A tyrosine sits in a strand near the N-terminus of the target, a bacterial FAD-binding PCMH-type domain-containing protein. It offers a partner a backbone to pair with, a ring to lean on and a hydroxyl for hydrogen bonding. Facing it is a minibinder of 63 residues. All structures and outcomes described here are computed predictions, plausible but untested by experiment.

Target sequence: MIIEYHRPDMIDETLSLLSRKSPTTVPLGGGTSLTRPSSESFAVVDLQELGLNKIVKTGREINIGATVTLQQLLEVDDLLPALKKTIRLEATYNIRNSATTAGVLVGADGRSPFSTGMLALSARLLFLPGNEQVFLGDFFPLRDHYRDGRLITSIVIPTNIKLAYHYVARTPADLPIVCASVAQWPSGRTRVALGGLGPSPVLAMDGPDPSGAELASRSVFEEAVDHWAGSDYRSEIAGILVKRCLDELNG

Starting binder: EPDVFRFDAEASAVLERILAVFQRYSPDADGLLAQVRADSAGSPRLRKVYDEFHAVLRARYRR

Co-folded model of the target and the binder:
């Protein structure tokens, strides 16, 4: 159960709260577990007074403050259309107005459209203390124990690239059984991210060109079986979706 | 001066219901909040917790 609520206006106070051994102290809005009753007592920290709600475009990058909501991000005029698509698929309007971009990346599983698109974009997270930068693909394995006293302050994504996103689901509104996102730089560098199963989306390929993207994508799901679909189906659909993404980027 | 709120189990349950309404941004948010307020009405202490924390979260989410 939540036994304390804190609303600090200084980063140093926030880091001190998050590093406490007792009570366990977590950022507010970091995941679905914070909205459910727990037998363990814990404290929450509201991040809204820390100035982390800004979107700053600098040169070839966009810096997205950690408390920027999905709706605020969706409202950026020149945001990549495929990234906007993933935001609309991630959550309804009402949820988008409270769900933060950092919160989705911390809490979502491998079915998250937004997290899949962000992985394809080579998104990186900025942390305090220490101004550490961590690529999203390196972050995902670490978040199962998100209790190290660090604070995500922003997420950085590149500009001047192309992005595509396609998926298969039982209905258009459902979470994907398989989804694919492909990002392509002007150099021809091609990143392929896949979702639909597991604790996070996975990177299938990051290469100097799109060569081998469909084959790499099929191999991600070779042993991916669950209640909804077998590995042969997922592997075949992954290849099809990646080809569709590549065809869109070339058109 | 730090903004700190501390809760027992009953007060924590009121907080978590209010927080769930604001985090989900439901079109029926006013109706859901009215129900939480009504359920707290039998206890002056829980009514005070509702009124204080509803004001805090309304300011946080700008709704």
């Amino acid at each position: 159960m939540i036994i304390e609520y804190h609303r600090p206006d200084m980063i140093d106070e926030t880091l001190s709260l998050l590093s406490r051994k007792s009570p366990t102290t977590v950022p507010l809005g970091g995941g679905t577990s914070l909205t459910r009753p727990s037998s363990e007592s814990f404290a929450v920290v509201d991040l809204q007074e820390l100035g982390l709600n800004k979107i700053v475009k600098t040169g070839r990058e966009i810096n997205i403050g950690a408390t920027v909501t999905l709706q605020q991000l969706l409202e950026v005029d020149d945001l990549l259309p495929a990234l906007k698509k993933t935001i609309r698929l991630e959550a309804t309007y009402n949820i988008r107005n409270s769900a933060t971009t950092a919160g989705v990346l911390v809490g979502a599983d491998g079915r998250s459209p937004f997290s899949t698109g962000m992985l394809a974009l080579s998104a990186r997270l900025l942390f305090l203390p220490g101004n550490e930068q961590v690529f999203l693909g390196d972050f995902f394995p670490l978040r199962d124990h998100y209790r190290d006293g660090r604070l995500i302050t922003s997420i950085v994504i590149p500009t001047n690239i192309k992005l595509a996103y396609h998926y298969v689901a039982r209905t258009p509104a459902d979470l994907p059984i398989v989804c694919a996102s492909v990002a392509q730089w002007p150099s021809g560098r091609t990143r392929v991210a896949l979702g639909g199963l597991g604790p996070s989306p996975v990177l299938a390929m990051d290469g100097p060109d799109p060569s081998g993207a469909e084959l790499a994508s099929r191999s991600v799901f070779e042993e991916a079986v669950d209640h909804w679909a077998g590995s042969d189906y997922r592997s075949e659909i992954a290849g099809i979706l990646v080809k569709r993404c590549l065809d869109e980027l070339n058109g | 001066e730090p903004d700190v709120f501390r809760f027992d189990a009953e007060a924590s349950a009121v907080l978590e219901r209010i927080l769930a309404v604001f985090q989900r941004y439901s079109p029926d948010a006013d109706g859901l909040l009215a129900q939480v307020r009504a359920d707290s009405a039998g206890s002056p202490r829980l009514r005070k917790v509702y009124d204080e924390f509803h004001a805090v979260l309304r300011a946080r989410y700008r709704r």

That tyrosine is target Y5, and binder F5, F7, F53 and V56 gather around it. Binder D3, F5 and F7 form backbone hydrogen bonds with target R7, Y5 and I3, respectively. The binder's first helix covers target M1, I2 and L28, while R60 on its third helix forms a salt bridge with target D46.

Each variant is made from, and compared with, the reference: the best design so far, initially the starting binder. Substitutions always refer to the binder.

## Variant 1: D3E, E16D, F53Y

I'd call D3E with E16D and F53Y a loser for predicted binding. In the reference, D3 pairs with target R7, E16 rests on target I2, and F53 meets target Y5. The substitutions look conservative, yet the variant cannot be placed reliably on the target, and none can be singled out as the cause.

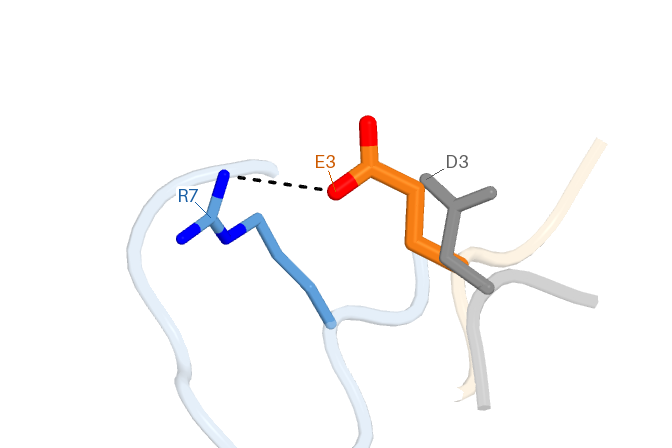
D3E beside target R7, with the old side chain in gray, the new one in orange and the target in blue. Each close-up shows one of several predicted models, with close polar atoms joined by dashes; some don't hold up in repeat predictions, and the text doesn't count them.

## Variant 2: D3R, Y25L, A59R

Predicted binding after D3R, Y25L and A59R is better than that of the reference. Reversing the charge at loop position 3 preserves the backbone bond to target R7 and trades the salt bridge with it for bridges to target D9 and E13. L25 touches target I95 as well as N94. R59, replacing an alanine with no steady contact, brings a positive charge near target R7, which is normally unfavorable.

The new charge pairing plausibly helps, though its effect is not isolated. All three substitutions are carried forward.

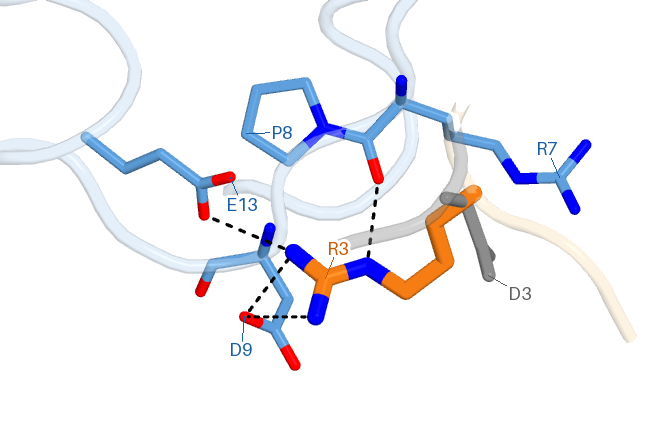
D3R with target R7, P8, D9 and E13.

## Variant 3: F7V

If I had to sum up the prediction for F7V, it'd be "far worse." F7, in the loop after the binder's strand, lies across target I2, I3, E4 and Y5. With valine, no dependable bound arrangement emerges. The short, branched side chain probably cannot cover the surface that the ring spans.

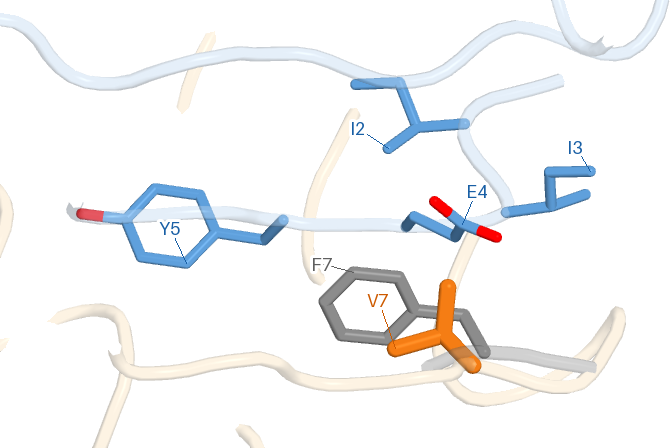
F7V with target I2, I3, E4 and Y5.

## Variant 4: R3G, R6L, Q23R

For R3G, R6L and Q23R, the computed verdict is a severely impaired binder. The variant removes the side chains that bridge to target D9 and E13 (from R3) and target E4 (from R6), whereas Q23 only grazes target S33. Losing charge pairs along the strand is a reasonable explanation, but the new complex is too uncertain to check it.

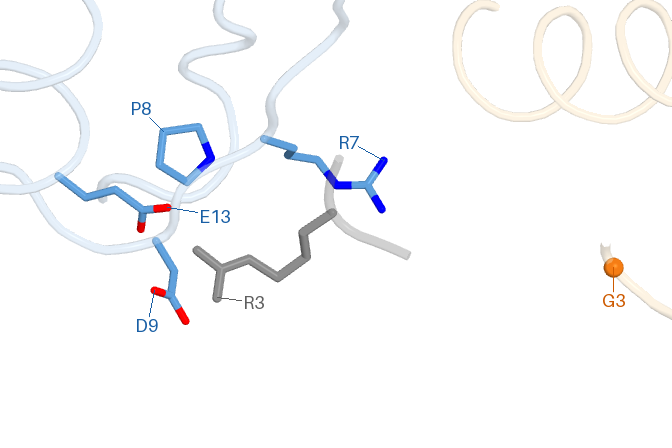
R3G, overlaid on the reference pose, with target R7, P8, D9 and E13.

## Variant 5: L25F

I'd call L25F neutral for predicted binding. Either side chain at this loop position rests against target N94 and I95, so the larger ring appears to add nothing useful. Binder R60 loses its hydrogen bond to the backbone of target L28 without evident net cost. The reference keeps leucine.

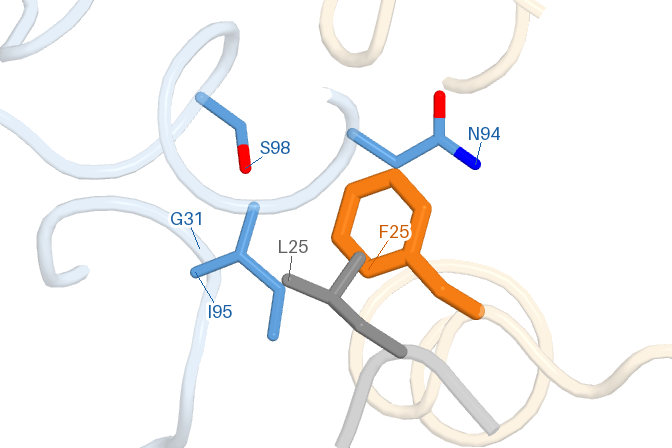
L25F with target G31, N94, I95 and S98.

## Variant 6: R3N, R60Q, R62Y

With R3N, R60Q and R62Y, modelled binding is worse than that of the reference. N3 holds the backbone bond to target R7 but gives up the salt bridges to target D9 and E13. Q60 hydrogen-bonds to target Q48 but has no charge to pair with target D46. Position 62 goes from brushing target Q72 to no lasting contact. The lost salt bridges are the likeliest cause, although their shares cannot be separated here.

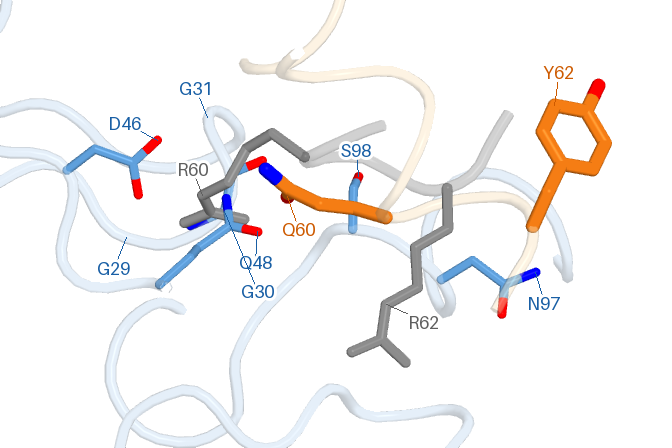
R60Q and R62Y with target residues including D46, Q48, N97 and S98.

## Variant 7: Q23L

In a word, the prediction for Q23L is "worse." On the first helix, glutamine hardly reaches target S33, while leucine settles against target L34. Meanwhile, a salt bridge between binder E16 and target R36 disappears. The added hydrophobic contact may not repay that loss, which is a reason to inspect the whole interface after a local change.

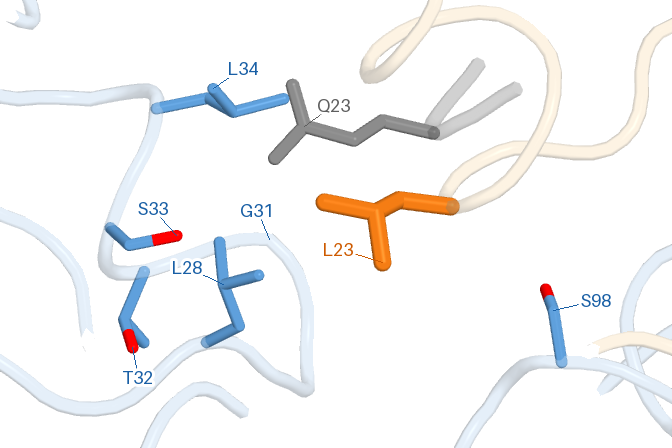
Q23L with target residues including L28, S33 and L34.

## Variant 8: V56N

The computed verdict on V56N is an equivalent binder. Valine on the third helix sits against target Y5, and asparagine instead hydrogen-bonds to target Y5, R7 and Q48. Polar groups must shed water to form such bonds, which may explain the even trade. V56 stays.

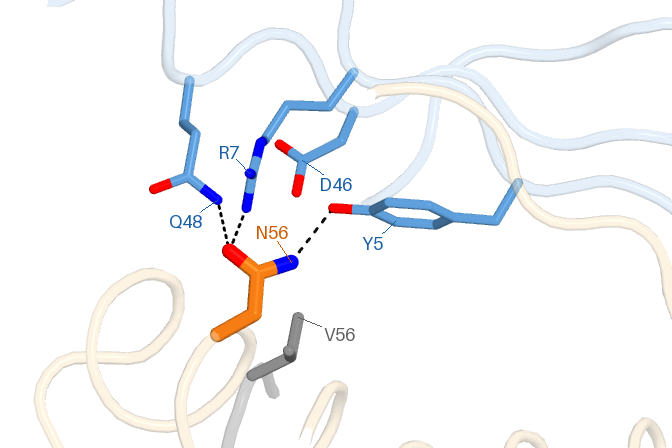
V56N with target Y5, R7, D46 and Q48.

## Variant 9: R60N

I'd count R60N a loser for predicted binding. Arginine reaches from the third helix to the carboxylate of target D46 and the backbone of target L28. Asparagine loses these links, while staying against target Q48 and hydrogen-bonding to it. This single substitution suggests that length and positive charge matter here, consistent with the variant containing R60Q.

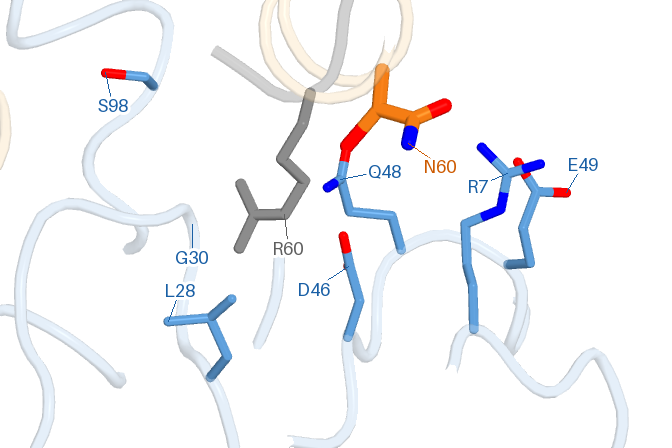
R60N with target residues including L28, D46 and Q48.

## Variant 10: F7Y

Binding after F7Y is predicted to be far worse than that of the reference. Only a hydroxyl is added to the ring that covers target I2 through Y5, yet the binder no longer finds a convincing placement. Together with F7V, this suggests a closely fitted site, where the hydroxyl may lack room or a polar partner.

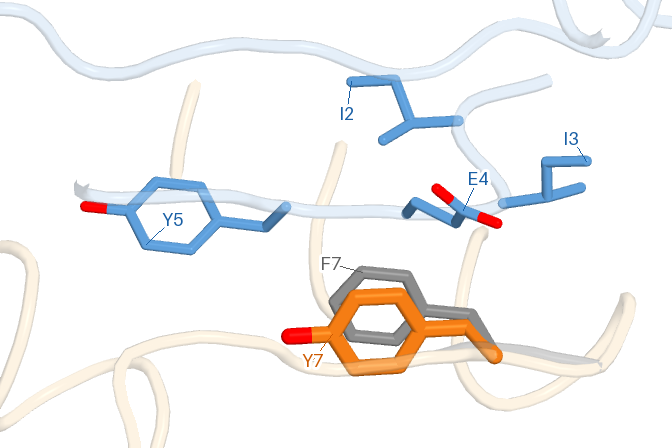
F7Y with target I2, I3, E4 and Y5.

## Variant 11: F5V, R59S, R60H

Summed up briefly, the prediction for F5V, R59S and R60H is "much worse." The substitutions remove the strand's ring from target Y5, the like charge near target R7 and the arginine paired with target D46. Any relief from repulsion is presumably outweighed by the other changes, but there is no trustworthy complex from which to apportion the damage.

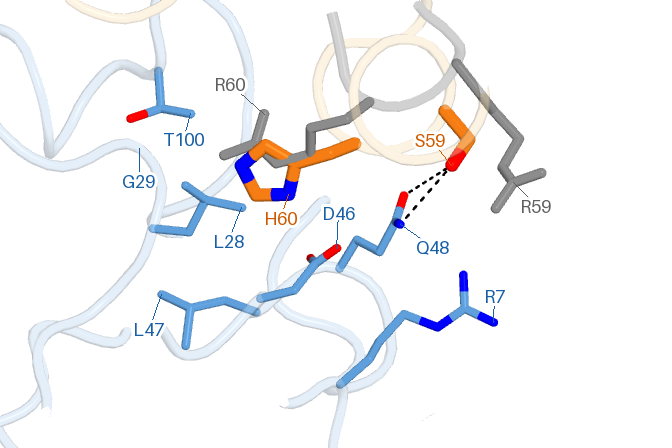
R60H and R59S with target residues including R7, L28, D46 and Q48.

## Variant 12: L25G

For L25G, the computed verdict is a greatly improved binder. Leucine lies against target N94 and I95, which glycine scarcely touches. Elsewhere, binder L57 gains contact with target Y5, while binder F7 loses target I2 and binder R60 loses its bond to target L28.

These contacts do not readily explain so large a gain. Glycine can adopt backbone angles that other residues resist, so it may let the loop and helices settle more comfortably. This variant becomes the reference.

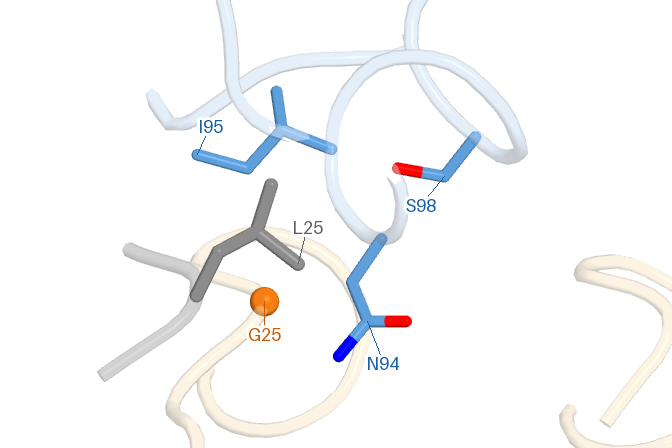
L25G with target N94, I95 and S98.

## Variant 13: F53M

I'd call F53M a winner for predicted binding. Both side chains reach from the third helix to target Y5, but flexible methionine may accommodate its neighbors better than a rigid ring does. In this comparison, binder V56 gains packing against target Y5, and the backbone of binder G25 gains a hydrogen bond to target N94. Binder R3 gains packing against target D9 and releases target E13. M53 is carried forward.

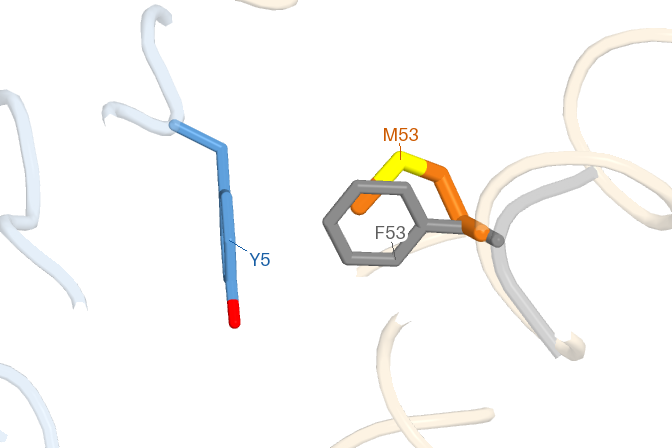
F53M with target Y5.

## Variant 14: L15W

Expected binding after L15W is worse than that of the reference. Leucine on the first helix touches target I2, and tryptophan extends to target Y5 and V44 as well. However, binder L57 loses target Y5, and binder F5 and V56 lose target R7. The bulky indole seems to win its contacts by displacing its neighbors.

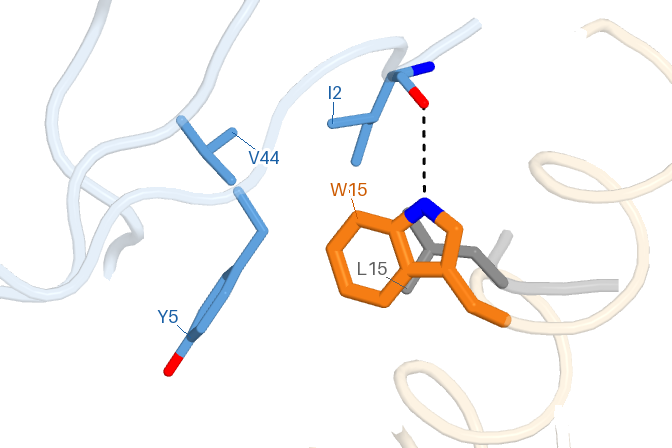
L15W with target I2, Y5 and V44.

## Variant 15: A9W, Q23H, R62G

My summary of the prediction for A9W, Q23H and R62G is "far worse." In the reference, A9 sits against target M1, Q23 skims target L28 and I95, and R62 lies on target N97 and bonds to its backbone. Crowding at position 9 or loss of the arginine could each contribute, but the variant's binding geometry is unresolved.

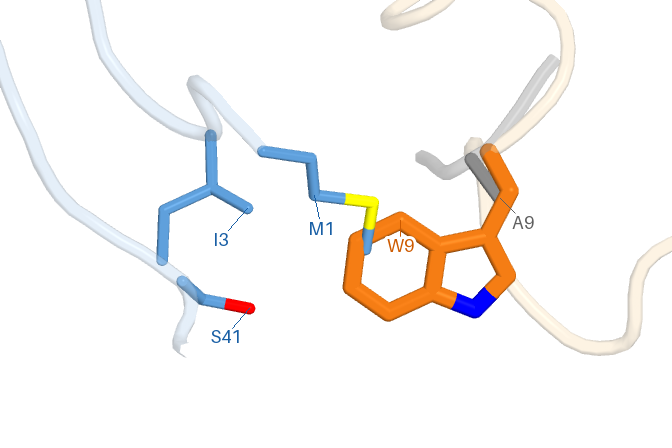
A9W, overlaid on the reference pose, with target M1, I3 and S41.

## Variant 16: Q23K

The modelled verdict on Q23K is an equivalent binder. Lysine remains peripheral, brushing target S33 and I95 where glutamine brushes target L28 and I95. Binder R3 regains its salt bridge to target E13 and loses packing against target D9. Little seems to change on balance, and Q23 stays.

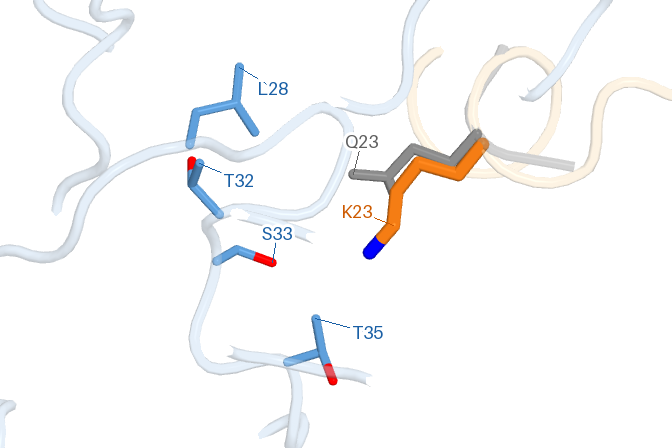
Q23K with target L28, T32, S33 and T35.

## Variant 17: F7W

I'd call F7W a heavy loser for predicted binding. Tryptophan preserves the backbone bond to target I3 and contact with target E4 and Y5, but no longer packs against I3. Farther along, binder E1, P2 and F5 lose contacts with target R7, and binder R3 comes close to that like charge. The oversized ring probably disturbs the alignment of the whole paired segment.

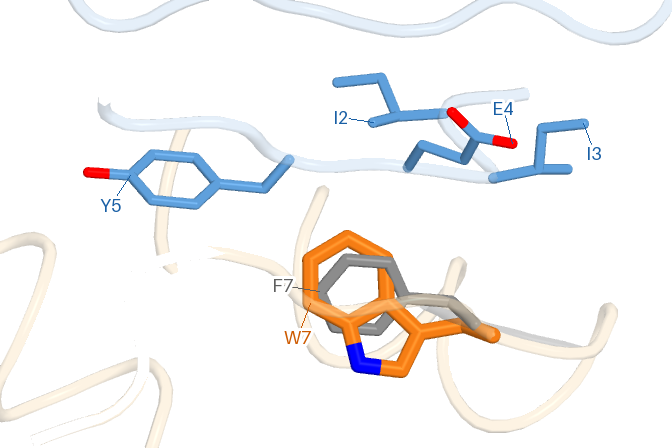
F7W with target I2, I3, E4 and Y5.

## What this target wants from a binder

The best design is variant 13, which differs from the start by D3R, Y25G, F53M and A59R. Its interface is modelled with confidence, and its predicted binding is far better than that of the starting binder.

Final sequence: EPRVFRFDAEASAVLERILAVFQRGSPDADGLLAQVRADSAGSPRLRKVYDEMHAVLRRRYRR

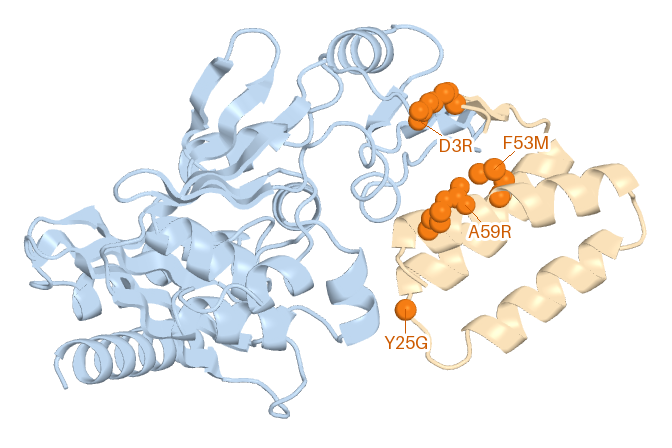
The whole final complex, with the target in pale blue, the binder in pale orange and side chains that differ from the start as orange spheres.

The predictions favor a binder that pairs its backbone with target I3, Y5 and R7 and surrounds target Y5 with well-fitted nonpolar side chains. Binder position 7 is the most exacting of those varied alone, with phenylalanine far ahead of valine, tyrosine and tryptophan. Binder F5, M53, V56 and L57 complete the cluster. Methionine is preferred to phenylalanine at 53, and asparagine is tolerated at 56. Beside target I2, binder position 15 does better with leucine than with tryptophan.

Around this core, the predictions favor arginine at binder position 60, facing target D46. Arginine at position 3, facing target D9, also looks useful, though it is only ever changed alongside other residues. Loop position 25 does best with glycine, and position 23 accepts glutamine or lysine better than leucine.

The changes to avoid, according to these models, are reshaping binder F7, replacing the salt-bridging arginines with shorter neutral residues, and adding hydrophobic contacts at the expense of existing interactions.